Designing a minibinder against a LytTR family regulator

The target is a LytTR family transcriptional regulator from Paenibacillus, or possibly one domain of it.

Target sequence: MDIIGVKMHGRQDDDTDFVLFNLEKDVNFIEPWQVTENSGKTLAFHTTCGSYIAIHIMRDADKAYKPYGFESYDRSTLVNKSKVKSTEPTKTGTVVHFSDGNRVHVRKKFKK

Starting binder, 63 residues: QNFPFSKISGKIELIYVDSKDPDIYYVIVREGGKEEEVRIDLKTNPEFLEFLKRLYREYLFKQ

The predicted pose of the binder on its target:
């Protein structure tokens, strides 16, 4: 699935702010995001090349992205399982290590 | 030019791009519990990207 998003950071206020990325190929994990308390609630898509915001409602994302290899690791984090290299337990949850060297901390604790 | 922007003034849930043609956009709109797909071709709707840019600014970056 190809998605049109906007850069979370480094925007130039022109067409280069918009990025086409592939959901199952490019994205490590997805989380809810809101710029200000007055902004619309949406999703942030974290890729190897950068983080992008696209219009989507979180309540449907778990079901919609499951066929593309995503799984909910806590209430606020969808993880692309095909990109997971390893998991590491912490006192407060788990660090998910992706194959590209990026990581995310989730609150769900996994058994040994 | 001929794109009926009023058809996407409802609740936008998802915007995605065709896997084979980067000029084709799909906007998923939910209204009254019904989901509708609006297909937009940039060749016949050259103003859509400016609409999308304005939508992102007003919805995602509202102060």
């Amino acid at each position: 699935m190809d998605i049109i998003g906007v850069k979370m950071h480094g925007r130039q206020d022109d067409d280069t702010d918009f990025v086409l990325f592939n959901l199952e190929k490019d994205v490590n994990f997805i989380e809810p995001w809101q710029v200000t308390e007055n902004s619309g609630k949406t999703l942030a898509f974290h890729t190897t090349c950068g983080s992008y915001i696209a219009i989507h409602i979180m309540r449907d994302a778990d079901k919609a992205y499951k066929p593309y290899g995503f799984e909910s690791y806590d209430r606020s984090t969808l993880v692309n399982k095909s990109k997971v290299k390893s998991t590491e337990p912490t006192k407060t949850g788990t660090v998910v290590h992706f194959s590209d060297g990026n990581r995310v901390h989730v609150r769900k604790k996994f058994k040994k | 030019q001929n794109f009926p922007f009023s058809k996407i003034s409802g609740k936008i849930e998802l915007i995605y791009v065709d896997s084979k043609d980067p000029d084709i956009y799909y906007v998923i709109v939910r209204e009254g519990g019904k989901e509708e797909e609006v297909r937009i071709d940039l060749k016949t709707n050259p103003e859509f990207l400016e609409f999308l840019k304005r939508l992102y600014r007003e919805y995602l970056f509202k102060q």

Every structure and outcome here is a computed prediction, not a laboratory measurement.

If the binder carried Arg30→Asn + Lys53→Trp, would its predicted binding get stronger? No, it would weaken instead. In the starting design, Arg30 on the binder's second strand lies near the like-charged target Arg59, and Lys53 on its second helix rests against target Phe18. The variant cannot be placed reliably on the target, so no new contacts reveal which change is responsible. The starting design remains the template, the best design so far and the basis for the next trial.

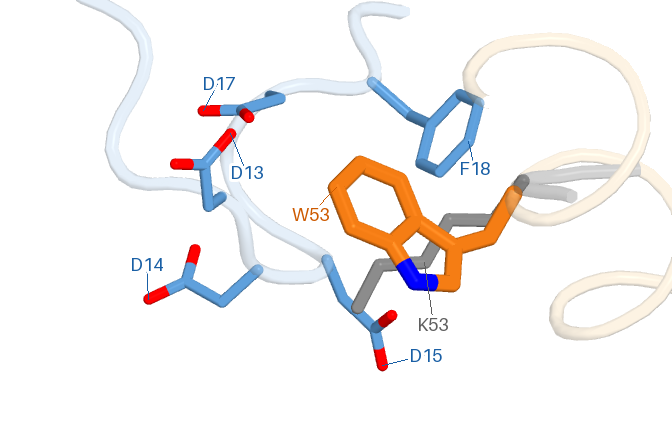
Binder Lys53→Trp is shown near target Asp15, Asp17 and Phe18, with the old side chain gray, the new one orange and the target's residues blue. Here and below, any dashes link polar atoms that lie close in one sampled model; the discussion ignores those that don't recur across predictions.

Is there any binding benefit from Tyr56→Met? Yes, a predicted benefit. On the binder's second helix, Tyr56 hydrogen-bonds to the backbone of target Ile4 and touches target Gly5, Val6, Phe18, Ala54 and Ile55. Methionine gives up the hydrogen bond and the Ala54 contact, but keeps the rest and packs against Ile4. Elsewhere, binder Arg57 reaches target Phe18, while binder Ile15 leaves target Ile4. A flexible, nonpolar side chain probably fits this greasy patch better than a rigid ring does. Met56 joins the template.

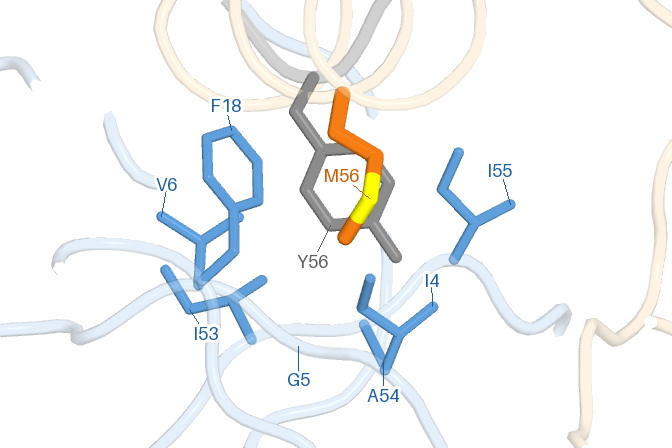
Binder Tyr56→Met is shown among target Ile4, Gly5, Val6, Phe18 and Ile55.

Is the Phe61→Trp variant a poorer binder than the template? Yes, it is predicted to be poorer. Binder Phe61, in the loop after the second helix, contacts target Val6, Arg11, Val35 and Ile53, whereas tryptophan keeps only Arg11. Its neighbors suffer too: binder Tyr59 loses its backbone hydrogen bond with target Gly40, and binder Leu60 loses hold of target Ser39 and Thr42. The larger ring seems to dislodge this stretch, and the template keeps phenylalanine.

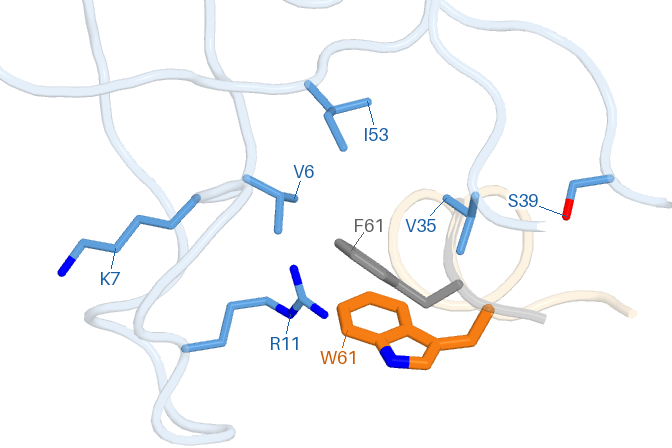
Binder Phe61→Trp is shown with target Val6, Arg11, Val35 and Ile53.

Is predicted binding preserved, improved or reduced following Leu14→Pro + Tyr59→Phe? Greatly reduced. Leu14, on the binder's first strand, touches target Met1 and His56. Tyr59, on its second helix, lies against target Gly40 and Ile55 and hydrogen-bonds to the target backbone at Gly40 and Lys41. No dependable bound structure emerges for the variant, which is dropped. Proline may disrupt the strand, and phenylalanine lacks tyrosine's hydroxyl, but this trial cannot separate the effects.

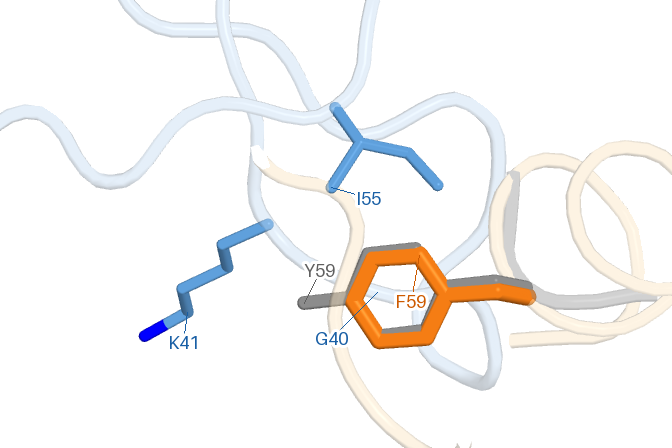
Binder Tyr59→Phe is shown near target Gly40, Lys41 and Ile55, with the variant laid onto the template's pose.

Is Leu60→Arg predicted to strengthen or weaken binding? It is predicted to weaken it severely. At the end of the binder's second helix, Leu60 nestles against target Val6, Thr42 and Ile53, while its backbone hydrogen-bonds to target Ser39. With arginine, the binder's placement becomes uncertain. A long, charged side chain is probably ill suited to this largely nonpolar site, and leucine stays.

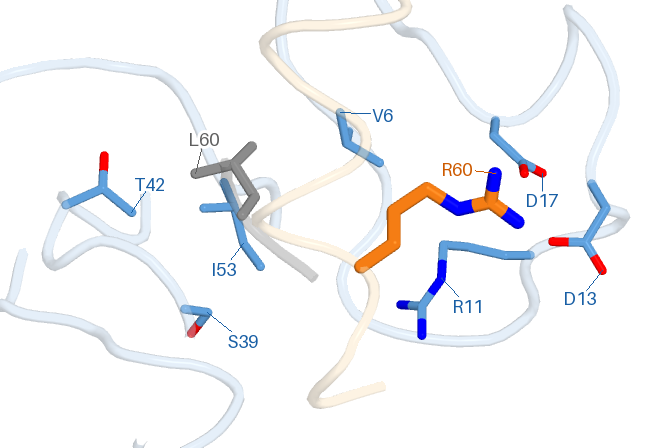
Binder Leu60→Arg is overlaid on the template's pose beside target Val6, Thr42 and Ile53.

If the binder carried Arg30→Val, would its binding get stronger? No, predicted binding would stay about the same. In the template, binder Arg30 sits near target Arg59 but also forms a salt bridge with target Asp60. Valine makes no lasting contact, so losing a repulsion and an attraction may even out. Binder Val17 gains packing with target Asp2, and binder Leu14 leaves target Met1. The template is unchanged.

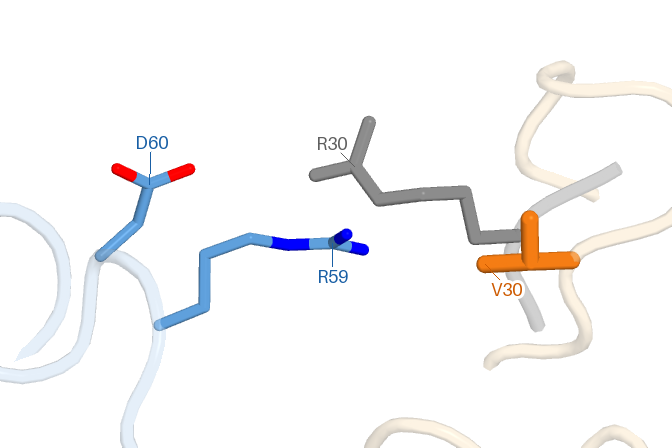
Binder Arg30→Val is shown with target Arg59 and Asp60.

Does Val17→Lys bring any binding benefit? None; it is a predicted liability. Val17, on the binder's first strand, pairs its backbone with target Asp2 and touches target Leu20. Lysine keeps both interactions and adds packing against Asp2. Binder Lys53 also gains packing with target Asp15, while binder Tyr25 loses target Ile4. These contacts do not clearly explain the decline, though valine's preference for strands may matter. The change is not kept.

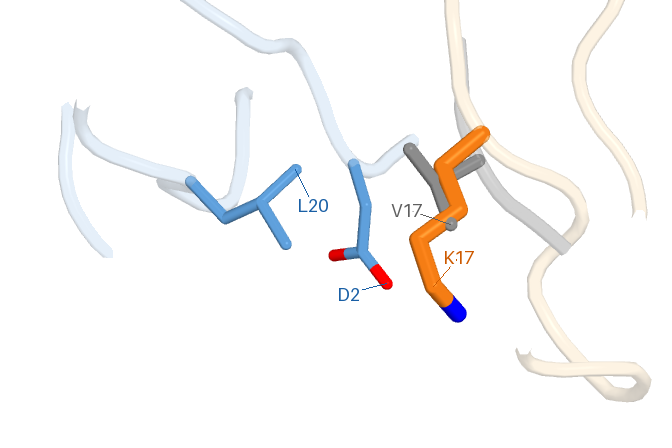
Binder Val17→Lys is shown beside target Asp2 and Leu20.

Is the Glu13→Asn variant a poorer binder than the template? No, it is modelled as an equivalent one. Glu13, on the binder's first strand, makes backbone hydrogen bonds with target His56 and Ile57, leans on Ile57 and lies near the like-charged target Asp60. Asparagine retains only the backbone pairing with Ile57, while binder Val17 picks up packing with target Asp2. The backbone may count for more than the side chain here. The template keeps Glu13.

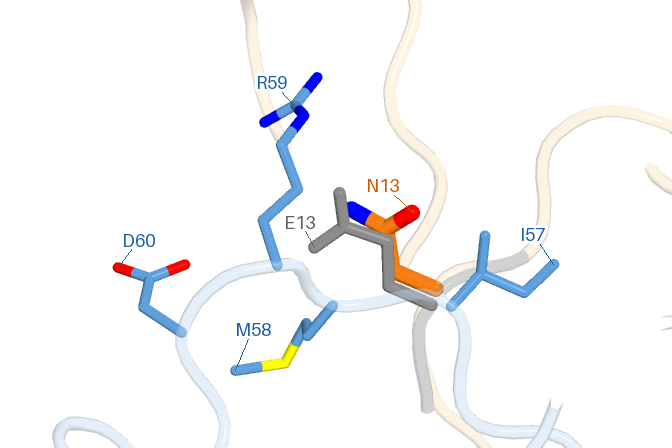
Binder Glu13→Asn is shown with target Ile57, Met58, Arg59 and Asp60.

Following Leu60→Glu, is predicted binding preserved, improved or reduced? Reduced. Glutamate trades leucine's contacts with target Val6, Ser39, Thr42 and Ile53 for a salt bridge with target Arg11 and contact with target Val35. Binder Met56 loses target Val6, and binder Tyr59 lets go of target Gly40 while gaining a hydrogen bond to the backbone of target His56. Both charges have now fared worse at binder position 60, suggesting that nonpolar packing is worth more there than a salt bridge. Leucine stays.

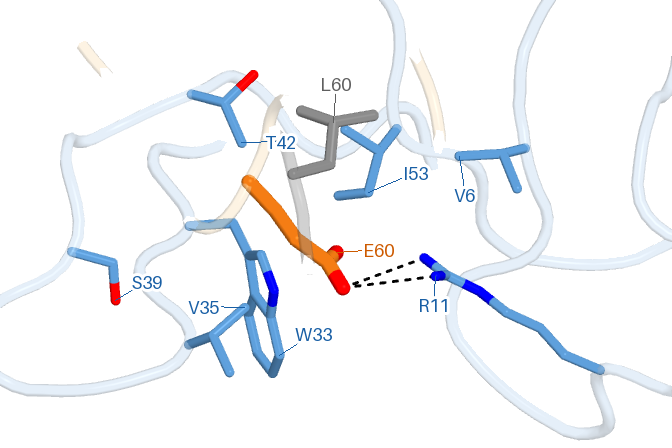
Binder Leu60→Glu is shown among target Val6, Arg11, Val35, Thr42 and Ile53.

Is Leu14→Phe + Arg57→Glu + Tyr59→Gln + Leu60→Val predicted to strengthen or weaken binding? To weaken it, and by a wide margin. In the template, Arg57 on the binder's second helix touches target Phe18 and hydrogen-bonds to the backbone of target Asp14, in an acidic stretch that might repel glutamate. The other changes alter side chains that meet target Met1, Ile55 and Ile53, among others. With no trustworthy structure of the complex and so much altered together, no single change can be blamed. None is kept.

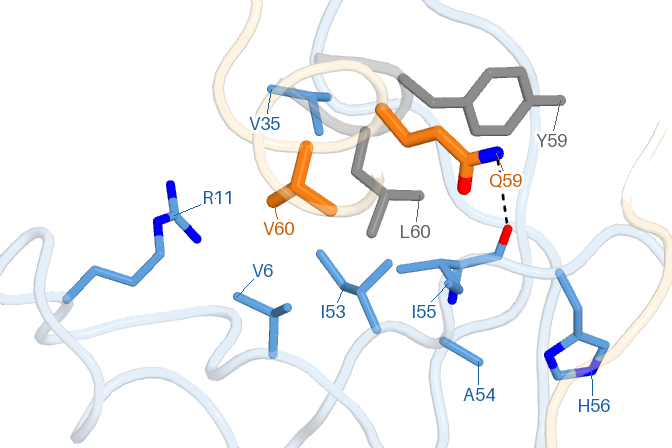
Binder Leu60→Val + Tyr59→Gln is shown near target Val6, Ile53, Ala54 and Ile55.

If the binder carried Leu60→Tyr + Phe61→Gln, would its predicted binding get stronger? No, it would weaken sharply. Binder Leu60 and Phe61 both cover target Val6 and Ile53, and the variant finds no convincing position on the target. Tyrosine may be too bulky, glutamine too polar, or both. The template stands.

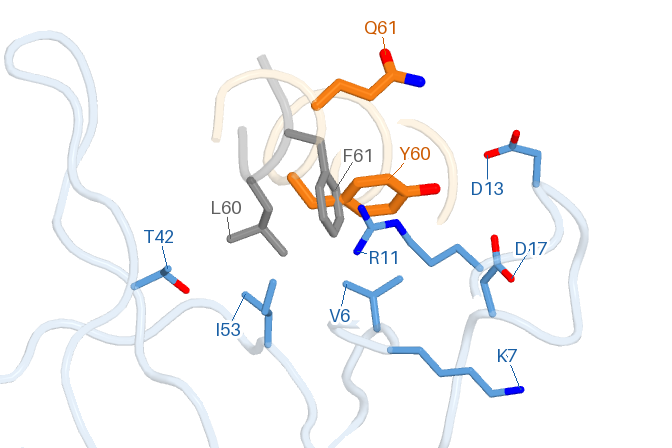
Binder Leu60→Tyr + Phe61→Gln is shown with target Val6, Arg11, Thr42 and Ile53.

Is there any binding benefit from Val17→Tyr + Glu35→Asn + Lys53→Asn + Tyr59→Glu? None; the set is a large predicted liability. Replacing Glu35, on the binder's third strand, removes a like charge near target Asp60. However, the set also removes the charge that binder Lys53 pairs with target Asp15, enlarges the side chain beside target Leu20, and puts a charge where binder Tyr59 meets target Ile55. The variant's bound structure is too uncertain to tell these effects apart, and it is discarded.

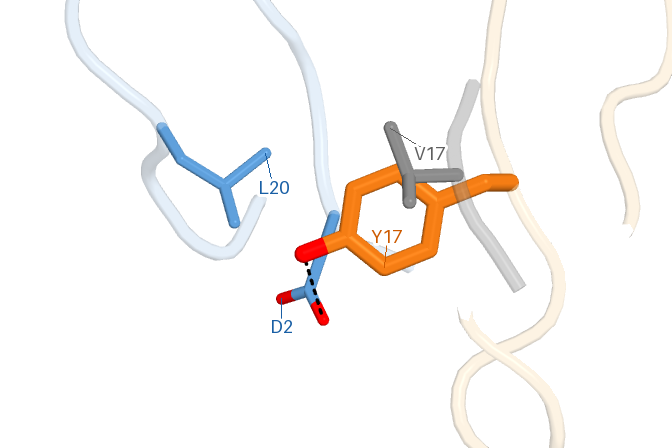
Binder Val17→Tyr is shown beside target Asp2 and Leu20.

Is the Phe61→Leu variant a poorer binder than the template? No, it is predicted to be a better one. Leucine keeps contact with target Val6 and Arg11 but gives up target Val35 and Ile53. Binder Lys62 exchanges packing against target Ser39 for a backbone hydrogen bond to it, and binder Tyr59 loses its bond to target Lys41. Since tryptophan fares worse here and leucine better, a smaller nonpolar side chain may let the binder's tail settle more easily. Leu61 joins Met56 in the template.

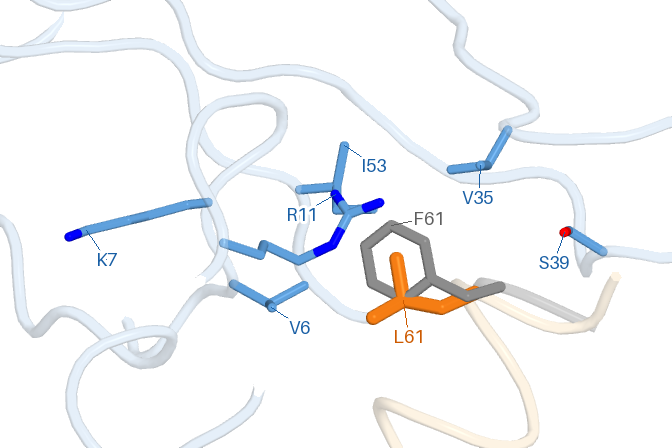
Binder Phe61→Leu is shown with target Val6, Arg11, Val35, Ser39 and Ile53.

Is predicted binding preserved, improved or reduced following Ser19→Thr? Preserved. In the loop after the binder's first strand, serine and threonine alike only graze target Asp2. Binder Glu13 loses its packing against target Ile57, at no evident cost. A conservative swap at the edge of the interface seems to matter little, and the template stays as it is.

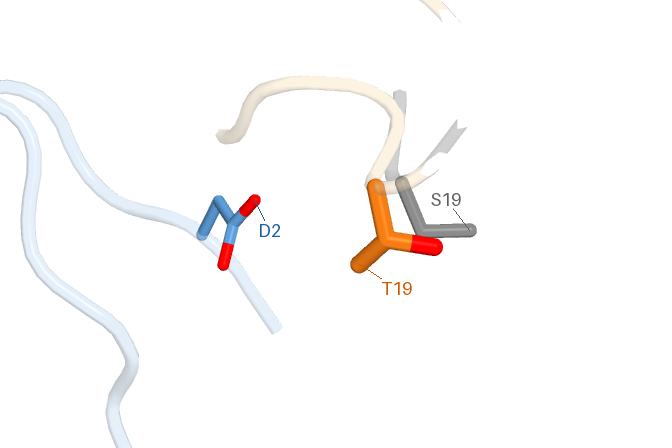
Binder Ser19→Thr is shown next to target Asp2.

Is Leu14→Met + Ser19→Thr predicted to strengthen or weaken binding? It is predicted to strengthen it. In the current template, binder Leu14 touches only target Met1, whereas methionine also reaches target His56. Binder Thr19 now rests against target Met1 and Asp2. Because threonine alone makes no clear difference, the gain probably depends on Met14, whose longer, flexible side chain may act alone or together with Thr19. Both changes enter the template.

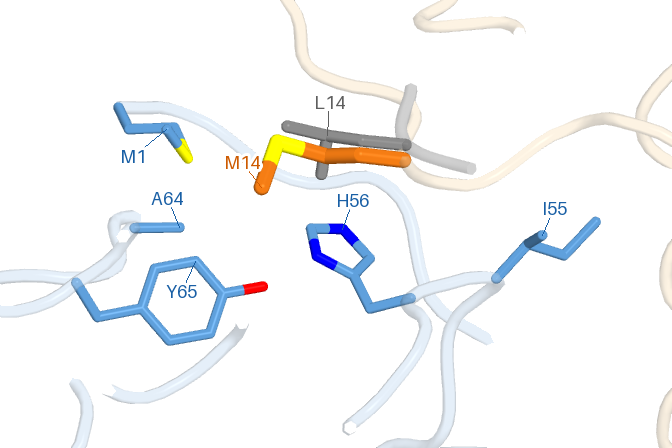
Binder Leu14→Met is shown among target Met1, Ile55, His56 and Tyr65.

If the binder carried Lys7→Ala + Ile8→Leu + Val27→Leu + Leu55→Phe, would its binding get stronger? Yes, it is expected to get stronger. Binder positions 7 and 8, in the first helix, and 27, in the second strand, have no persistent target contact before or after. On the second helix, Phe55 meets target Ile55 as leucine does. Binder Lys53 and Tyr59 gain packing with target Asp15 and Ile55, respectively, while binder Ile12 leaves target Ile55 and binder Glu13 loses a salt bridge with target Arg59. The gain could come from the interface or from the binder's own fold, and no single change can be credited. All are carried forward.

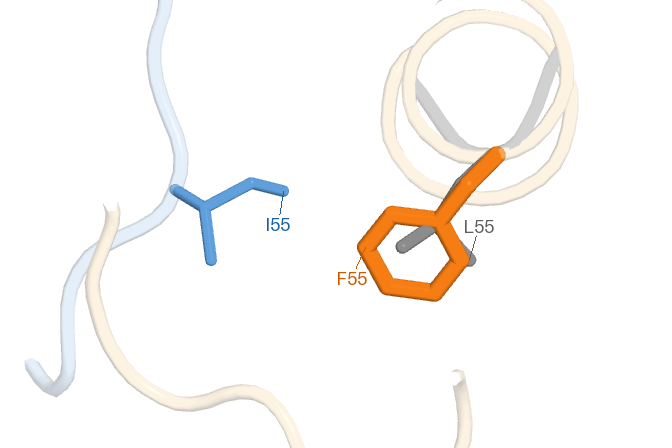
Binder Leu55→Phe is shown against target Ile55.

This design is the best overall and is predicted to bind far better than the start, with a confidently modelled interface. It carries Lys7→Ala + Ile8→Leu + Leu14→Met + Ser19→Thr + Val27→Leu + Leu55→Phe + Tyr56→Met + Phe61→Leu.

Final binder: QNFPFSALSGKIEMIYVDTKDPDIYYLIVREGGKEEEVRIDLKTNPEFLEFLKRFMREYLLKQ

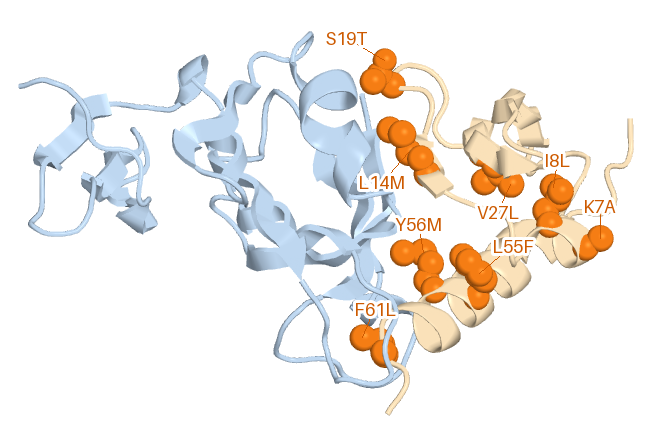
The whole final complex is shown with the target pale blue, the binder pale orange and the side chains that differ from the start as orange spheres.

What, then, does this target want? The predictions favor a helix and tail that cover target Ile4, Val6, Phe18, Ile53 and Ile55 with nonpolar side chains. The clearest preferences on the binder are flexible methionine over tyrosine at 56, leucine over a charged residue at 60, and leucine over an aromatic ring at 61. Binder Phe55 and Tyr59 lie against target Ile55, and binder Lys53 and Arg57 offer positive charges to target Asp15 and Asp17, although none of these is tested alone. The binder's backbone from Tyr59 to Gln63 hydrogen-bonds to the target loop running from Thr36 to Gly40.

Along the binder's first strand, the favored design pairs its backbone at 13 and 17 with target Ile57 and Asp2, keeps valine at 17, and sets Met14 and nearby Thr19 against target Met1. Binder positions 13 and 30 tolerate the uncharged replacements tried singly. The predictions argue against either charge at binder position 60, tryptophan at 61 and lysine at 17. They also suggest caution with proline at 14 and with replacing Lys53 or Tyr59, though that evidence comes only from combined changes.